Designing a minibinder against a Geomonas PEP-CTERM protein

The target is a PEP-CTERM protein-sorting domain-containing protein from Geomonas.

Target sequence: MKTKLLAAAVVVLSLMPLSSHAHLYDYEYIGLPFDWCSGPTYTPANHVTISLLTDHPLSFGERGSAGNQSSEMISFIMSDGYQTMNLTNSGYSELQIFDGLKADGTPYGWWIWLSDTPDGTGNTVYSENSPDGSYDVGMYGADFGRNFNDGTWTVSIKCAPSPVPEPSTALLLAIGCAGMCGATWRRRKNAHR

Starting binder: QKSPYRDLRRFFFRIMRDVEKSGIPMTVDEVRDALDSPRKKNGIPPDEELMAKMLKIYSIHQQ

Predicted complex (target, then binder):
Amino acid sequence: MKTKLLAAAVVVLSLMPLSSHAHLYDYEYIGLPFDWCSGPTYTPANHVTISLLTDHPLSFGERGSAGNQSSEMISFIMSDGYQTMNLTNSGYSELQIFDGLKADGTPYGWWIWLSDTPDGTGNTVYSENSPDGSYDVGMYGADFGRNFNDGTWTVSIKCAPSPVPEPSTALLLAIGCAGMCGATWRRRKNAHR
Amino acid sequence: QKSPYRDLRRFFFRIMRDVEKSGIPMTVDEVRDALDSPRKKNGIPPDEELMAKMLKIYSIHQQ
């Protein structure tokens, strides 16, 4: 009985795909309602939101040396309640994370914005948190909405099915999904593994 | 690719927040000068339409 369990465990581990499995990291930002608006586009019901999807945790750097991570995102979407921008409809993108990550894996400092022109002077959805302040902004033409206080980040980790086509696909899928789906956690708790 | 205007809006938002937080007003001309200095230092060409939009927003904010 114990020998058969050891053999089954070795066979199962031998069938597990290498490096083809992905965790998806879903970062969501919900900004506070705009508390000052100019022009007809924005109202106090509007706010900045950010949705980031990636296959690795966000990286961070020191201010001035943090890289732009926008090209690493599977999905990068911002909204100010009036306009929704993503990497497909934007001409310019910026995604910098700095000053480290909180225990749950969400950012301390960030500079994140999308603009519909390549020079970044067009319509814009913008969020920044830095030592000198917080800035959530929507700009549409000459219309402007803002909140100068930071909102809230959340992150969730999603398990994705293995793409490996094996003769024992049902067995591999059952074992792989159980192992990977069981790893649902906030980033602050993954250090115990 | 780096935008030549990436920092200009950042400077503008900081001016708006600093004025609100400090309670010390700036004139529209003072805001223009404060925005022009870092734009020139960073080699950013002038954009009169963007400048006009920012200064209009600031003017309304002061009311």

All structures here are computed models, and the binding outcomes are predictions rather than measurements.

1. Q: The starting binder is the first template, the design to beat. What does changing its serine 3 to threonine do? A: The modelled interface deteriorates sharply. Either residue, in the opening loop, touches the target's Tyr92 and hydrogen-bonds to its Asp119 backbone. Binder Arg9, Lys53 and Ile57 lose contacts, but little explains so large a drop.

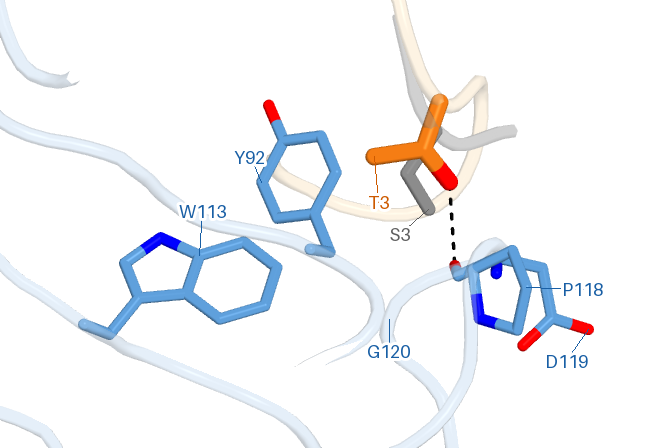
Serine 3 to threonine near target Tyr92 and Asp119, with the old side chain gray, the new one orange and target residues blue. The close-ups each come from a single predicted structure, whose polar contacts are dashed; a bond that most other predictions lack is treated as absent in the text.

2. Q: What follows from phenylalanine 13 to lysine, in the binder's first helix? A: Predicted affinity is far lower, and the candidate has no reliable placement. Phe13 lies against the target's Tyr126, Tyr135, Val137, Met139 and Phe144, a hydrophobic patch that probably tolerates a charge poorly.

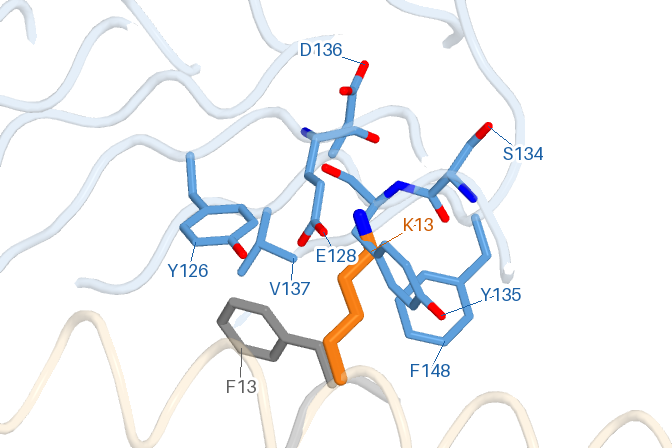
Phenylalanine 13 to lysine, overlaid on the template's pose, with target Tyr126, Tyr135 and Val137.

3. Q: How do phenylalanine 12 to methionine and arginine 17 to leucine fare together in that helix? A: The candidate is a poorer predicted binder. Phe12 only grazes the target's Phe144, and methionine finds no lasting partner. Leu17 keeps arginine's contacts with target Tyr135 and Phe148 but loses Gly133. Either substitution could be responsible.

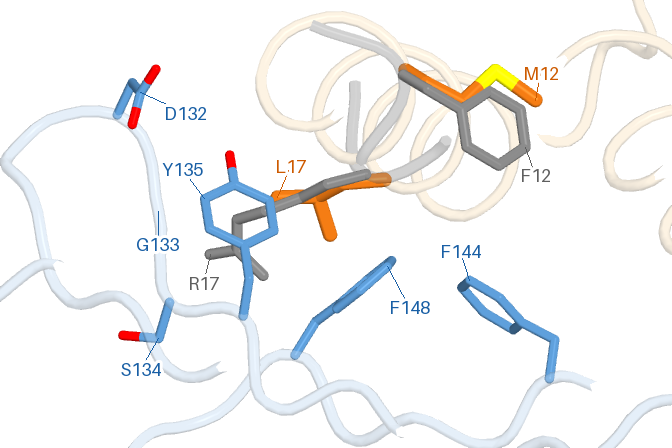
Arginine 17 to leucine and phenylalanine 12 to methionine, with target Gly133, Tyr135, Phe144 and Phe148.

4. Q: What about phenylalanine 13 to valine, with lysine 53 to arginine in the third helix? A: The pair is expected to reduce affinity. Val13 retains the target's Tyr135 and Phe144 but loses Tyr126, Val137 and Met139, suggesting it is too short for the patch. Arg53 may also contribute, since it only brushes target Ala142, where lysine rested.

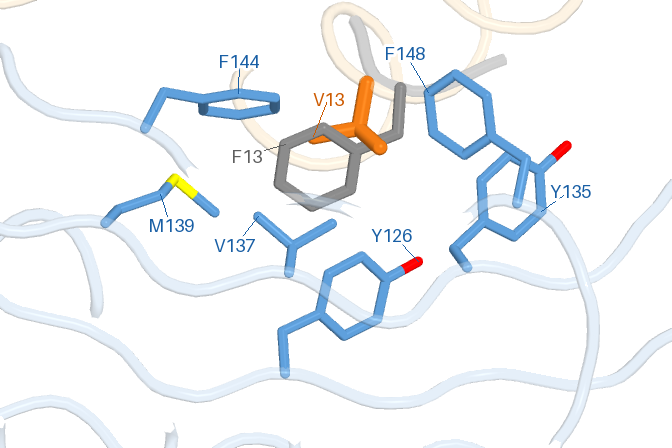
Phenylalanine 13 to valine, with target Tyr126, Tyr135, Val137, Met139 and Phe144.

5. Q: What comes of arginine 14 to lysine, in the first helix? A: The modelled interface improves, and this candidate becomes the template. Arg14 formed salt bridges with the target's Glu128 and Asp132, whereas lysine only skims Asp132 and Tyr135. Losing arginine's proximity to the positive target Arg63 may help, as may a new backbone hydrogen bond from binder Ser3 to target Tyr92, but the cause is uncertain.

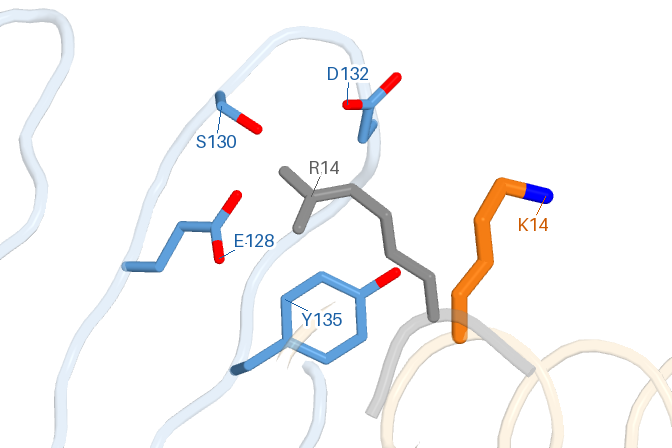
Arginine 14 to lysine, with target Glu128, Ser130, Asp132 and Tyr135.

6. Q: Does tyrosine 5 to phenylalanine, early in the first helix, matter? A: Predicted affinity is lower. Both rings rest on the target's Thr121, so the contacts do not reveal why removing the hydroxyl is costly.

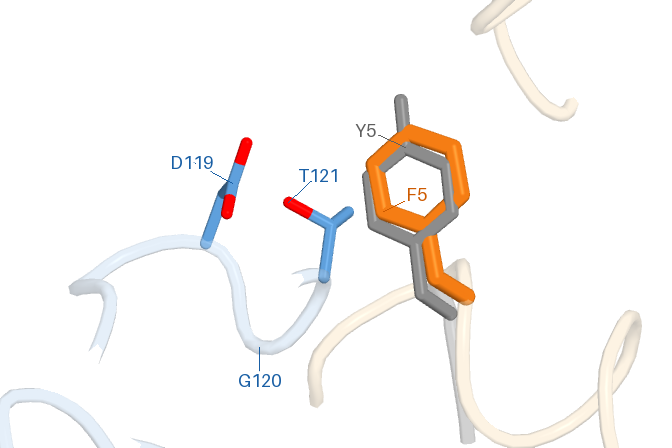
Tyrosine 5 to phenylalanine, with target Asp119, Gly120 and Thr121.

7. Q: What happens on changing lysine 14 to aspartate? A: The candidate is a much poorer predicted binder. Aspartate gains a hydrogen bond to the target's Tyr135, but it brings a negative charge toward the acidic Asp132, which plausibly outweighs that bond.

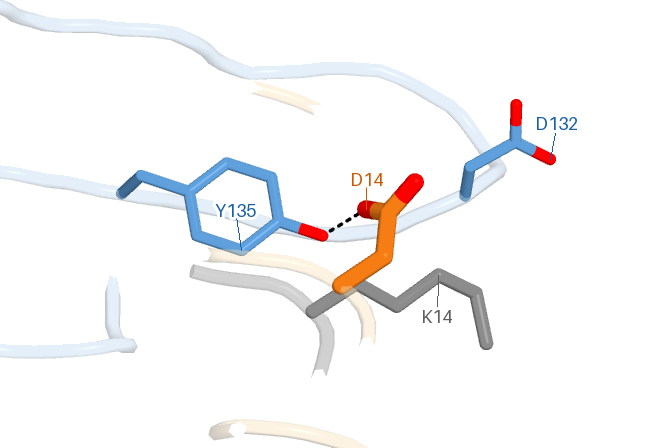
Lysine 14 to aspartate, with target Asp132 and Tyr135.

8. Q: How about lysine 14 to valine, plus leucine 50 to alanine in the third helix? A: The modelled interface deteriorates. Val14 sits against the target's Tyr135 but offers Asp132 no opposite charge, while Ala50 gives up leucine's light touch on target Thr121. Binder Ser3 also loses its hold on target Tyr92 and Trp113. The two substitutions' effects cannot be separated.

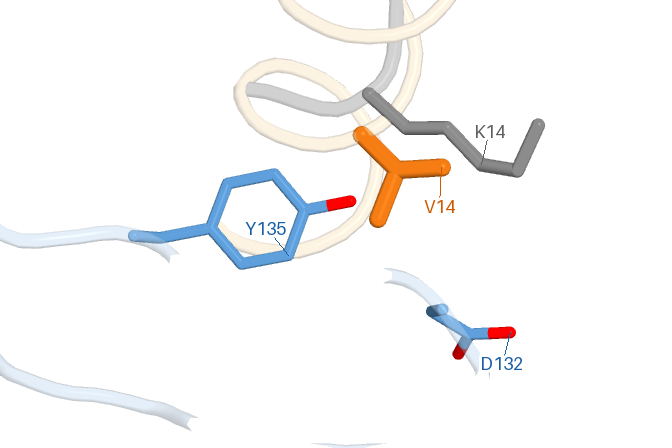
Lysine 14 to valine, with target Asp132 and Tyr135.

9. Q: What results from arginine 9 to phenylalanine and lysine 14 to arginine, both in the first helix? A: Predicted affinity is essentially unchanged, and the template stays. Arg9 hydrogen-bonds to the target's Thr124 and the backbone of Gly120, Thr121 and Gly122. Phenylalanine trades these bonds for packing against target Trp113 and Met139, and Arg14 regains its salt bridges. Gains and losses may cancel.

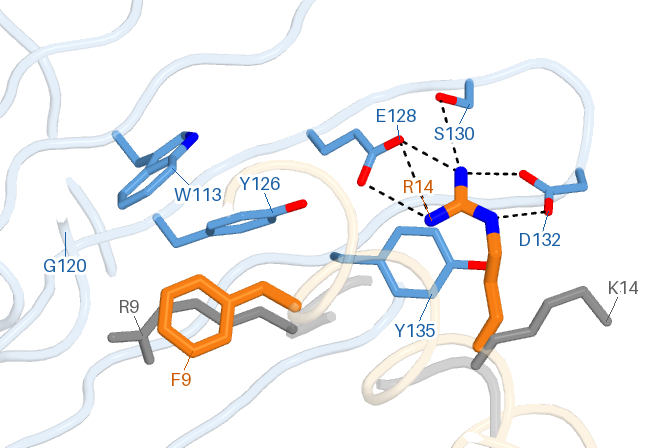
Arginine 9 to phenylalanine and lysine 14 to arginine, with target Trp113, Gly120, Glu128 and Asp132.

10. Q: In the same helix, what do arginine 10 to glutamate and glutamate 20 to glycine do? A: They are expected to reduce affinity greatly, and no dependable binding pose emerges. Arg10 pairs with the target's Glu128 and Asp132 and leans on Trp111, while Glu20 pairs with target Arg146. Glutamate would probably be repelled by those acids, and glycine both removes a salt bridge and tends to loosen helices.

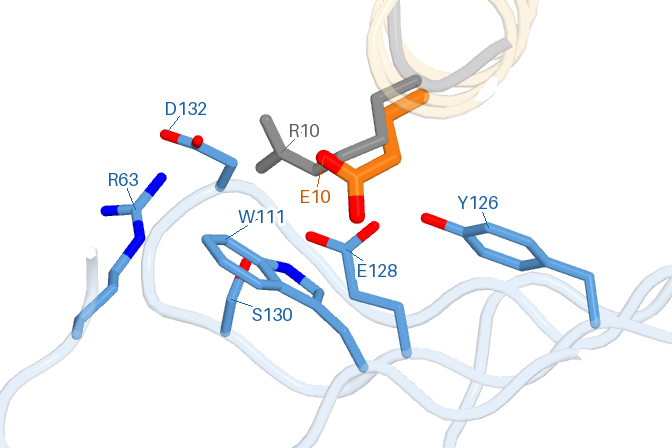
Arginine 10 to glutamate, overlaid on the template's pose, with target Trp111, Glu128 and Asp132.

11. Q: What is the effect of phenylalanine 13 to leucine with arginine 17 to aspartate? A: This candidate is a better predicted binder and becomes the template. Leu13 covers much the same target patch, exchanging Met139 for Phe148, while binder Lys53 and Ile57 now reach Met139. Asp17 loses arginine's hydrogen bond to the target's Asp132 backbone but stays against Tyr135 and Phe148. Leucine may let the helices settle more snugly, though neither substitution is tested alone.

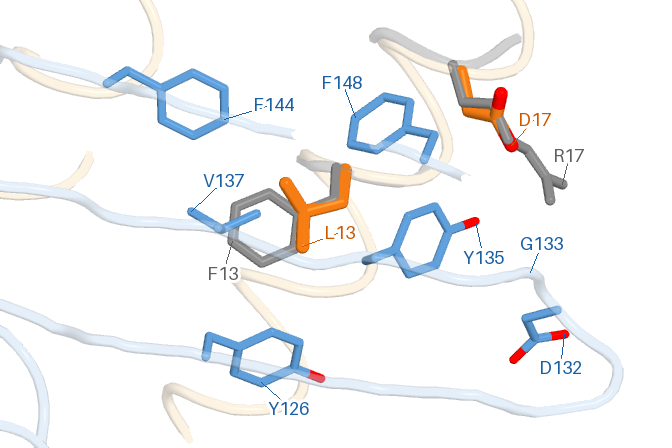
Phenylalanine 13 to leucine and arginine 17 to aspartate, with target Tyr126, Tyr135, Val137, Phe144 and Phe148.

12. Q: Where do arginine 6 to glutamine and glutamate 20 to aspartate, both in the first helix, lead? A: Predicted affinity is much lower. Gln6 still lies against the target's Trp111 and Trp113 and adds a hydrogen bond to Tyr92, but loses arginine's salt bridge to Glu94. Asp20 keeps the bridge to target Arg146, so the missing charge at binder position 6 is the likelier cause, though unproven.

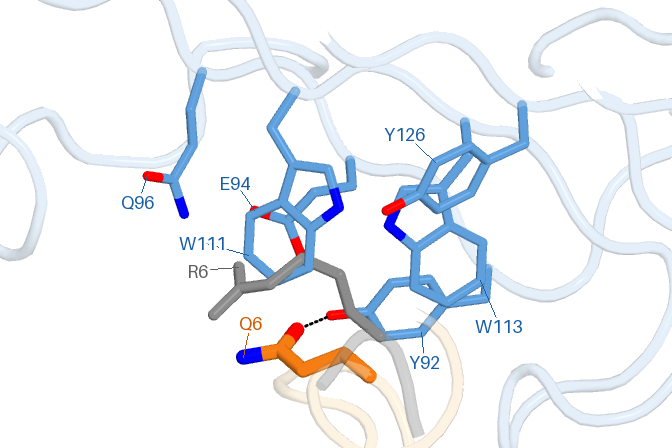
Arginine 6 to glutamine, with target Tyr92, Glu94, Trp111 and Trp113.

13. Q: And serine 3 to phenylalanine with arginine 6 to threonine? A: The modelled interface deteriorates severely, leaving the binder's position uncertain. Ser3 fits among the target's Tyr92, Trp113 and Asp119, where a ring may be too bulky. Threonine lacks Arg6's charge for target Glu94 and its length for the tryptophans. Either change might account for the result.

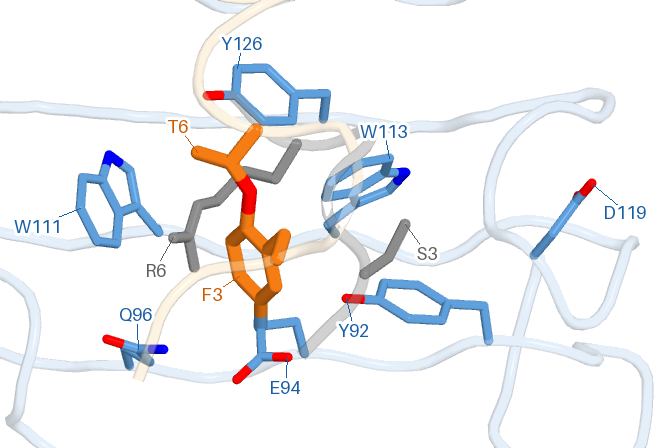
Arginine 6 to threonine and serine 3 to phenylalanine, with target Tyr92, Glu94, Trp111, Trp113 and Asp119.

14. Q: What do lysine 2 to phenylalanine, in the opening loop, and histidine 61 to phenylalanine, in the third helix, bring? A: They are expected to enhance affinity, and both enter the template. Lys2 made only glancing contacts, whereas Phe2 settles against the target's Asn68, Glu94 and Gln96. Phe61 meets target Trp36 as histidine did, and binder Ile60 gains target Ser38. Fuller packing at either end could explain the gain.

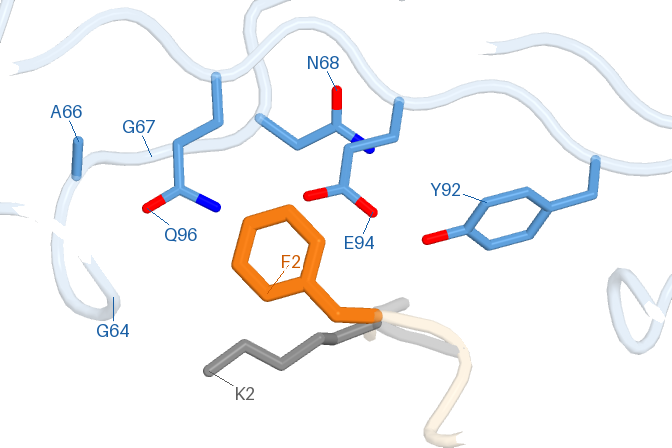
Lysine 2 to phenylalanine, with target Asn68, Glu94 and Gln96.

15. Q: How does the binder respond to arginine 9 to glutamine and phenylalanine 61 to leucine? A: It becomes a far poorer predicted binder, with no trustworthy pose. Glutamine may be too short to reproduce Arg9's hydrogen bonds to the target's Gly120 loop, and leucine removes the aromatic partner of target Trp36. Their separate costs are unknown.

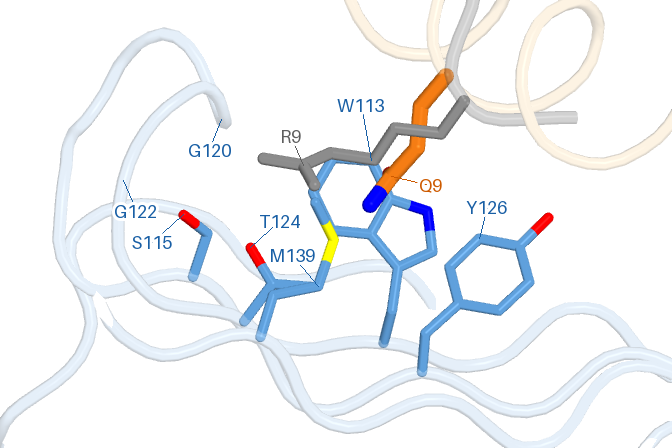
Arginine 9 to glutamine, with target Gly120, Gly122 and Thr124.

Candidate 14 is the best overall, with a confidently modelled interface and far higher predicted affinity than the start. It carries lysine 2 to phenylalanine, phenylalanine 13 to leucine, arginine 14 to lysine, arginine 17 to aspartate and histidine 61 to phenylalanine.

Final binder: QFSPYRDLRRFFLKIMDDVEKSGIPMTVDEVRDALDSPRKKNGIPPDEELMAKMLKIYSIFQQ

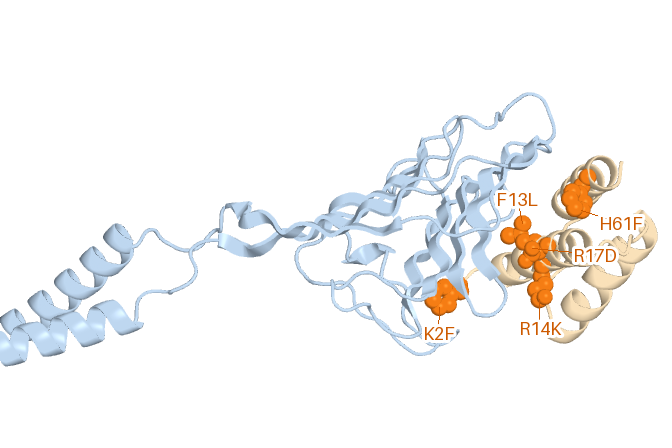
The final complex, with the target pale blue, the binder pale orange and side chains that differ from the start as orange spheres.

For this target, the predictions favor a first helix with a sizeable hydrophobic residue at binder position 13, covering target Tyr126, Tyr135, Val137 and Phe144. Around it they favor matched charges: binder Arg6 with target Glu94, binder Arg10 and Lys14 near target Glu128 and Asp132, and binder Glu20 with target Arg146. Binder Ser3, Tyr5 and Arg9 hold the target's Asp119 to Gly122 loop, although phenylalanine at 9 is tolerated alongside Arg14. Binder Asp17, favored together with Leu13, hydrogen-bonds to target Tyr135 in the final model. Phenylalanines at binder positions 2 and 61 are favored as a pair, the latter joining Ile57 and Ile60 against target Trp36.

The predictions most clearly disfavor threonine at binder position 3, phenylalanine at 5, lysine at 13 and aspartate at 14. Paired substitutions also caution against valine at 13, glutamine at 9 and removing the positive charge at 6 or 10.